The target is a PIG-L family deacetylase from Acidobacteriota, possibly a single domain of it.

Target sequence: MASIPNMETRILTVFAHPDDAEALAGGTLVTMVSKGAKVYLCIVTDGDKGTHDDSDPKERVIARRREEQTRAAAMLGAEVIWLGYEDGMVQPTLELRKDLVRVIRQVRPHIVLTHDPTVWFRHGAYINHPDHRAVGQAAVEALYPAVKKAGIFPELAAAGFAPHVPEELWLAGTDEPNRFFDIAPVFEQKMALLACHASQFPLEKAQVVFCRLAEEAGRPQGLEAAESFRVIRLGPRTVDLLAAQFSSPGEPEE

Starting nanobody, numbered sequentially along the chain: QVQLQESGGGLVQAGGSLRLSCAASGSNFNDYFFDWDRQAPGKQRELVATISKEGRAKYADSVKGRFTISRDNAKNTVYLQMNSLKPEDTAVYYCNAIRLIGNYDYIDYWGQGTQVTVSS

Backbone model:
Amino acid sequence: MASIPNMETRILTVFAHPDDAEALAGGTLVTMVSKGAKVYLCIVTDGDKGTHDDSDPKERVIARRREEQTRAAAMLGAEVIWLGYEDGMVQPTLELRKDLVRVIRQVRPHIVLTHDPTVWFRHGAYINHPDHRAVGQAAVEALYPAVKKAGIFPELAAAGFAPHVPEELWLAGTDEPNRFFDIAPVFEQKMALLACHASQFPLEKAQVVFCRLAEEAGRPQGLEAAESFRVIRLGPRTVDLLAAQFSSPGEPEE
Amino acid sequence: QVQLQESGGGLVQAGGSLRLSCAASGSNFNDYFFDWDRQAPGKQRELVATISKEGRAKYADSVKGRFTISRDNAKNTVYLQMNSLKPEDTAVYYCNAIRLIGNYDYIDYWGQGTQVTVSS
């Protein structure tokens, strides 16, 4: 009995800062939602260093960034989960790992999207943000072996957060993408998500920059605009909706 | 830091051609995307053309087929070849250098602009 009414593909993003999910995966998330997926946005920090005005009080920056994220989440029908870590200061601690185990068990996602923690440098031009690496590392460590073993962080299982194994891990911001999603049909919707984060992206220049990034991501597959990920299979696939809807010529063999 | 100096503007009759140059001084020219933007009197600045680090160009619909953006990495210079000019192309043309400083963070620099006037 595999068919259950009202069951939907659950997608959990785990990213460091407000706007990361929209920037790295906004077109893919819009597409997944249009096909019936439910999105949960776990955001590790409040983005409290994301201001151009050093006199801006921390609490005002946090409130503004949360309001912006809430508007973007509403467009996706997504739930937002805040962990409250300090922007710029994240380390891949046991505390963060435990928080992520709890969130993954609570949400019971089929797919977890996070930062690729193996990327220190991009195109020889810039250093990958340390929060991205720390969050990605903690998320990967939460996924294996912790989230599937009740004896790791046993207080979580005792509190009712039962073990879970997602089907796939998707790494964004990767140098080794193996799955490409055509986002040309939804590029305007991606830009609308990014426009919610007005304090972070001057709209006119953001359109040029993100258009350029999407074109570059699509070039290896001949797509006009893409988002790409390194996908790692964690268990048997029971949700095939997204793979059947997109061209994935670089998908790895299992 | 990079400094940009545009040149090649001037007065031209409709149907004529101009070639704008944007000379970049400073380091790391190859790390930049470049745009040409223009601003006509009383109007908002608008993108005309953009060229990636790898030389892939895109154009505003209003100039497709008439304008060509290119870059010469050996000379640290970006060009805009403007053919079949129309009076509505009259504007100050600005060069903009953009460098990614994070996954989607950027810094940019602007030139002071060069005037293009197309007489009917």

All structures here are models, and computation, not experiment, decides whether an edit strengthens, weakens or maintains binding.

The first design, K58N/L100W, is predicted to diminish binding. In the starting nanobody, K58 in CDR2 forms a salt bridge with the target's E215 and rests against its C211, while L100 in CDR3 touches the target's L213. Asparagine gives up the charge, and tryptophan needs much more room than leucine. Either could matter, but the model cannot place this variant reliably, so the starting sequence remains the current lead.

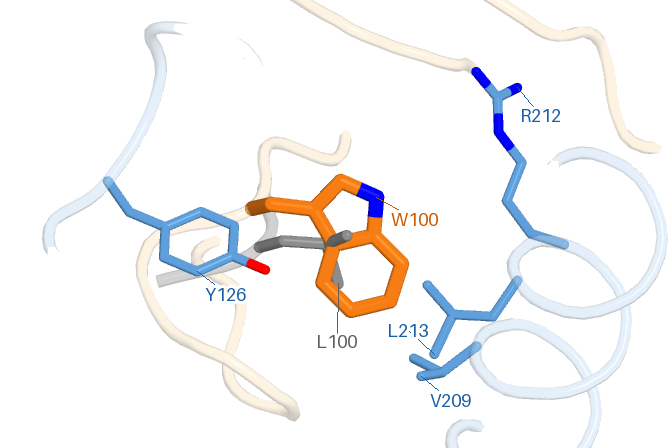
L100W beside target residues Y126, V209, R212 and L213, with the old side chain in gray, the new one in orange and the target in blue. Dashes in these pictures mark polar contacts in a single prediction; some don't hold up in repeat predictions, and the text doesn't count them.

For G102M/I107E, both in CDR3, the predicted effect is positive. The binder's G102 only grazes the target's Y126, whereas methionine lies against target residues R122, Y126 and N128. At binder position 107, an isoleucine with no lasting contact becomes a glutamate that hydrogen-bonds to the same Y126. Two underused positions now engage the target, which plausibly outweighs a lost backbone hydrogen bond between binder R56 and target R212. Both edits enter the current lead.

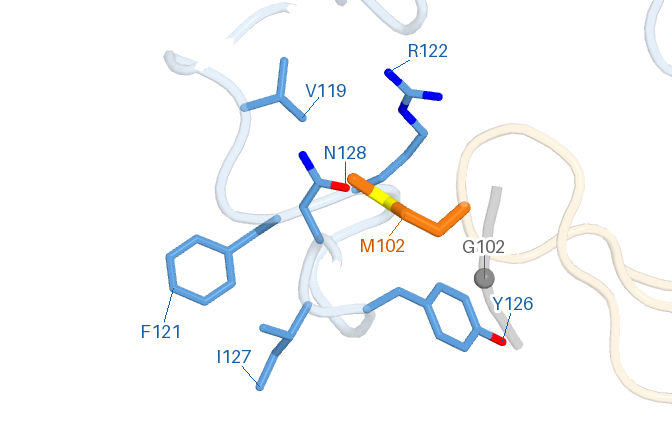
G102M with target residues R122, Y126, I127 and N128.

K58Y/M102W is far inferior by the score. Tyrosine removes the charge that pairs binder K58 with target E215, and tryptophan puts a rigid double ring where the flexible methionine fitted along target R122, Y126 and N128. No dependable pose emerges, so we cannot tell which edit is responsible. Neither is kept.

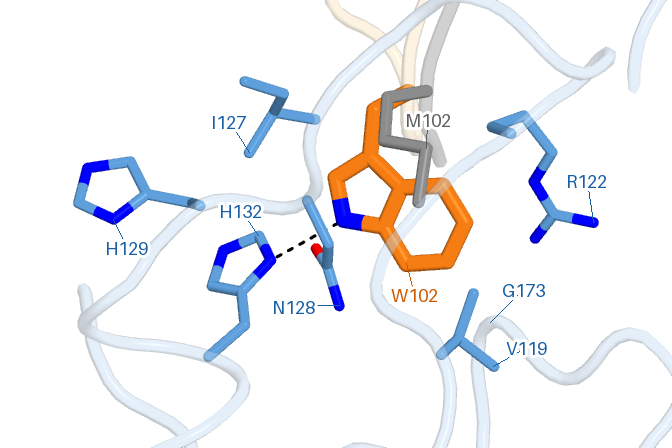
M102W near target residues R122, I127, N128 and H129.

L100F/Y104K, in CDR3, is predicted to diminish binding sharply. The binder's Y104 hydrogen-bonds to target D19 and D20 while nestling among target A23, L24, F201 and F210. Lysine makes salt bridges to both aspartates but loses touch with L24 and F201. Meanwhile the binder's F100 retains leucine's contacts with target R212 and L213 and adds V209 and E216. New contacts evidently do not guarantee a better design. One reading is that charge pairing cannot replace an aromatic ring in a largely hydrophobic pocket, though F100 may also be costly. The current lead stands.

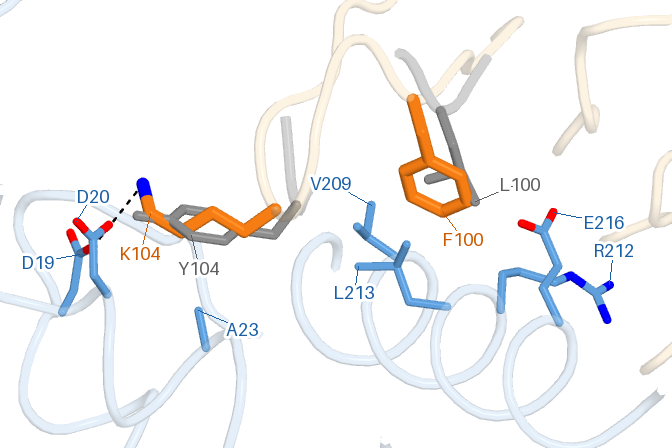
Y104K and L100F among target residues D19, D20, A23, V209, R212 and L213.

K53R/N96R is superior by the score. In CDR2, arginine preserves the salt bridge from binder position 53 to target E216. In CDR3, N96 gives up a hydrogen bond to target K205, and its replacement only brushes target V208. These local changes explain little, but the whole nanobody also shifts. Binder D35 swaps its salt bridge from target K205 to R212, and binder E54 settles against target R219, although it also nears the like-charged E216. The gain may come from this new seating, and both arginines are carried forward.

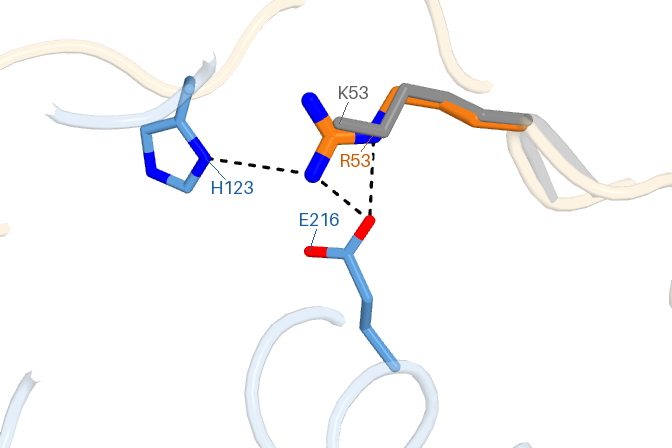
K53R with target residues H123 and E216, the old binder superimposed on the new pose.

With L100M/Y106W, the predicted effect is strongly negative. In the current lead, L100 covers target V209, R212 and L213, and the binder's Y106 covers target K205, V208 and V209, so the two CDR3 residues grip adjoining parts of one helix. Both replacements are hydrophobic, yet the model finds no convincing placement. Shape may count here as much as hydrophobicity. The edits are dropped.

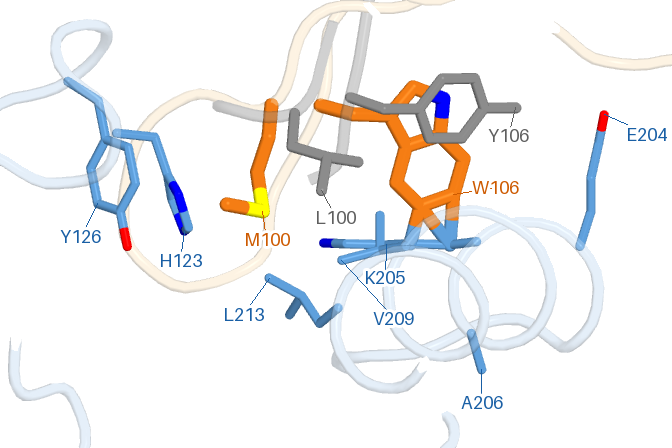
Y106W and L100M near target residues K205, V209 and L213.

Y104I/Y106V is also far inferior by the score. It exchanges two CDR3 tyrosines for smaller, branched side chains. Isoleucine cannot reproduce the hydrogen bond from binder Y104 to target D20, and valine offers the helix at target K205 to V209 much less surface. Lost aromatic packing is a reasonable suspicion, although the pose is too uncertain to confirm it. Both tyrosines stay.

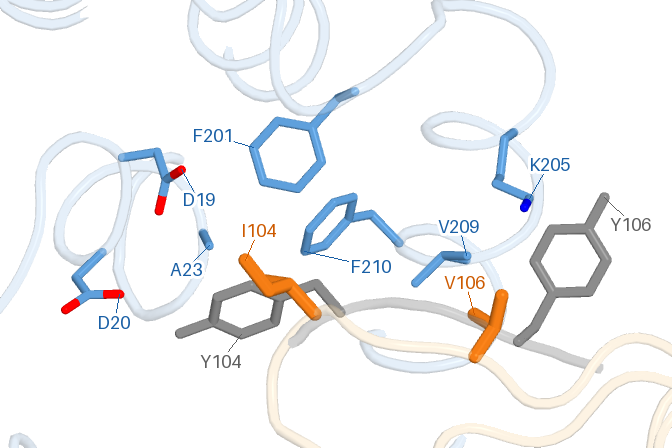
Y104I and Y106V with target residues D20, A23, F201, K205, V209 and F210.

M102L/Y104S is predicted to diminish binding greatly. Leucine at binder position 102 touches target Y126, just as methionine does. Serine at 104 remains against target F201 and F210 but loses A23, L24 and the hydrogen bond to D20. The contacts therefore point to the serine: it has a hydroxyl, but presumably lacks the reach to deliver it and the bulk to fill the pocket. The current lead is unchanged.

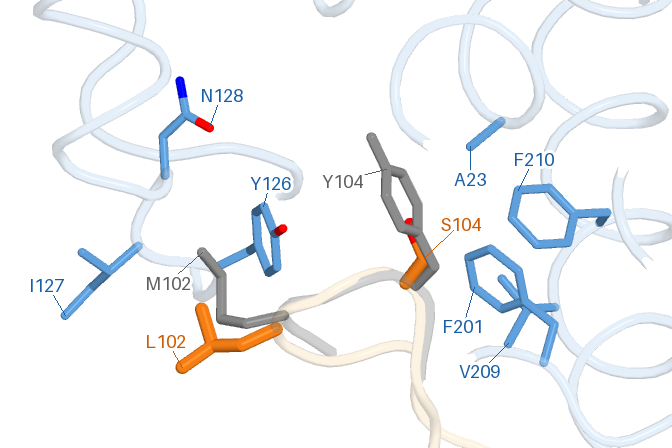
Y104S and M102L beside target residues A23, Y126, F201 and F210.

The predicted effect of R53N/L100Y is strongly negative. The short, neutral asparagine at binder position 53 loses the salt bridge to target E216 and finds no stable substitute. Tyrosine at 100 meets target V208 and R212, leaving V209 and L213. The disturbance spreads, as binder D35 loses its salt bridge to target R212 and binder E54 no longer rests on target R219. Both charge pairing and hydrophobic fit seem to suffer, and neither edit is retained.

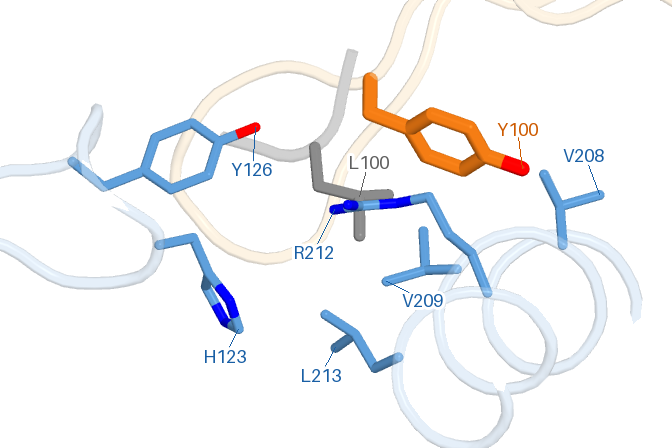
L100Y with target residues V208, V209, R212 and L213.

K58E/M102W leaves predicted binding about the same. In the current lead, K58 hydrogen-bonds to the backbone of target E224, whereas glutamate only skims target E215. Tryptophan at binder position 102 keeps the contact with target Y126. In this pose, then, a positive charge at 58 appears dispensable and 102 can accept a large ring. The earlier K58Y/M102W had a different partner edit and a different parent, so its result is no general verdict on tryptophan. With nothing gained, the current lead stays.

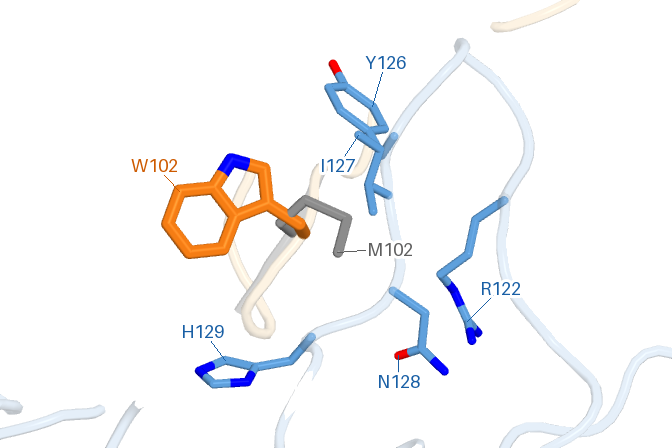
M102W beside target residues R122, Y126, I127 and N128.

I98W/Y106M is far inferior by the score. The binder's I98, in CDR3, sits against target V208 and R212, next to the stretch of helix covered by binder Y106. Tryptophan might crowd the first site, and methionine removes the flat ring from the second. These remain guesses because the model yields no trustworthy complex, and both edits are discarded.

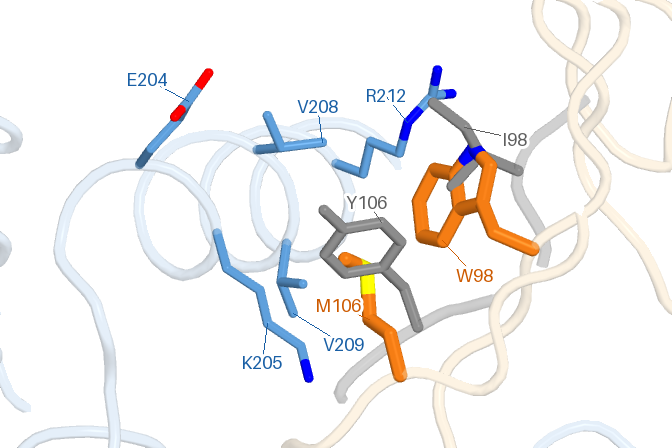
Y106M and I98W along target residues K205, V208, V209 and R212.

E54D/R56L, in CDR2, is predicted to boost binding. The binder's E54 pairs with target R219 but lies close to the negative E216 of the target. The shorter aspartate keeps the salt bridge without that unfavorable neighbor. Binder R56 surrenders a salt bridge to target E215 and a hydrogen bond to the backbone of target L223, and leucine instead leans on R219, whose long side chain offers a nonpolar surface as well as a charge. Less repulsion and new packing could each contribute. The pair joins the current lead.

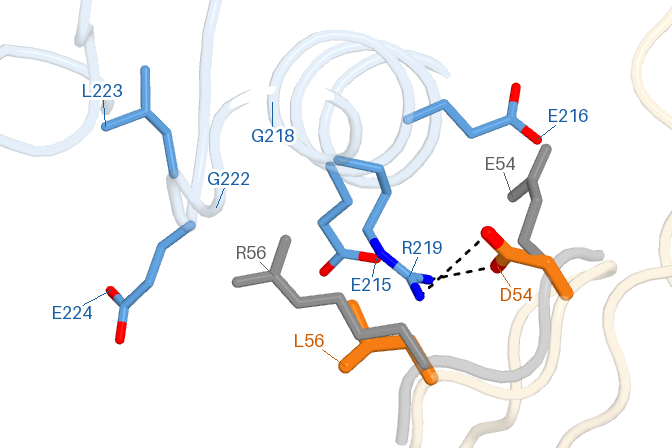
R56L and E54D near target residues E215, E216, R219 and L223.

For R53F/I98V, the predicted effect is strongly negative. Phenylalanine at binder position 53 cannot form a salt bridge and hardly reaches target E216. Valine at 98, one carbon smaller than isoleucine, loses target R212 and barely meets V208. Farther away, binder Y104 loses its hydrogen bond to target D20 and its contact with target L24. This is the second design to fare badly without a positive charge at 53, which suggests that the charge helps seat the binder, though both designs carry another edit. The current lead is kept.

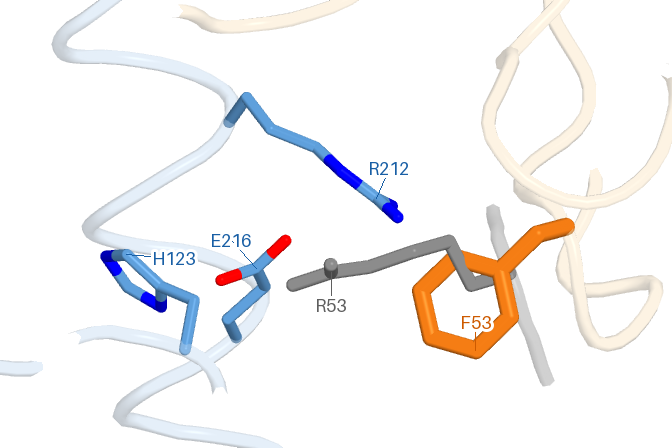
R53F with target residues H123, R212 and E216.

L56F/M102P is superior by the score. Phenylalanine at binder position 56 stays on target R219, where an aromatic face could favor a cation–π interaction. Proline at 102 retains target Y126 but gives up methionine's contacts with target R122, I127 and N128. The contacts alone do not explain the gain; better stacking in CDR2 and a stiffer CDR3 are both possibilities. The two edits are adopted.

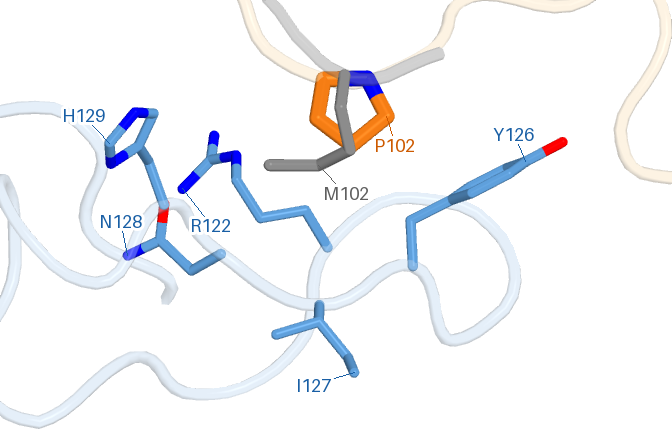
M102P beside target residues R122, Y126, I127 and N128.

This last lead is the best design overall. It differs from the start by K53R/E54D/R56F/N96R/G102P/I107E, is far superior to it by the score, and has a confidently modelled interface.

Final sequence: QVQLQESGGGLVQAGGSLRLSCAASGSNFNDYFFDWDRQAPGKQRELVATISRDGFAKYADSVKGRFTISRDNAKNTVYLQMNSLKPEDTAVYYCRAIRLIPNYDYEDYWGQGTQVTVSS

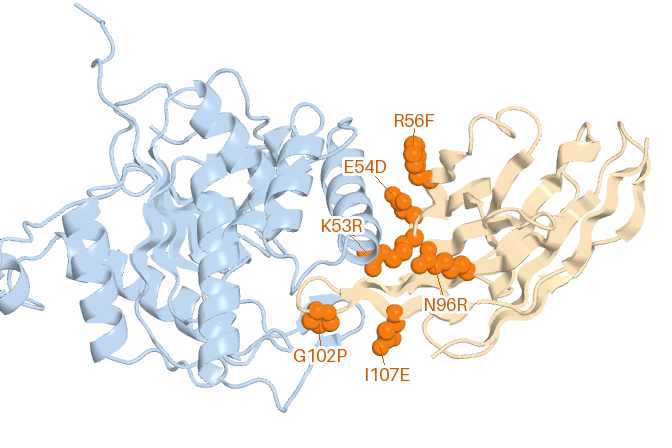
The final complex, with the target in pale blue, the binder in pale orange and the side chains that differ from the start as orange spheres.

For this target, the predictions favor a hydrophobic CDR3 surrounded by matched charges. The binder's Y104 fills the pocket of target A23, L24, F201 and F210 and hydrogen-bonds to target D20, a job that seems to need both ring and hydroxyl. Binder L100 and Y106 hold the helix face from target K205 to L213, and isoleucine is preferred at nearby binder position 98. Every design that alters one of these four is predicted to bind less well, although all edits came in pairs, so the safest course is to avoid shrinking, enlarging or reshaping them.

Along the same helix, the modelled complex pairs positive binder residues with target acids, R53 with E216 and R96 with E204, and binder aspartates with target bases, D35 with R212, D54 with R219 and D105 with K205. Binder K58 pairs with target E215 but appears less essential. The predictions favor keeping a positive side chain at binder position 53, a short acid at 54 that stays clear of target E216, and a hydrophobic or aromatic residue at 56 against target R219. Binder position 102 is more permissive, accepting varied nonpolar side chains against target Y126, with proline in the best design.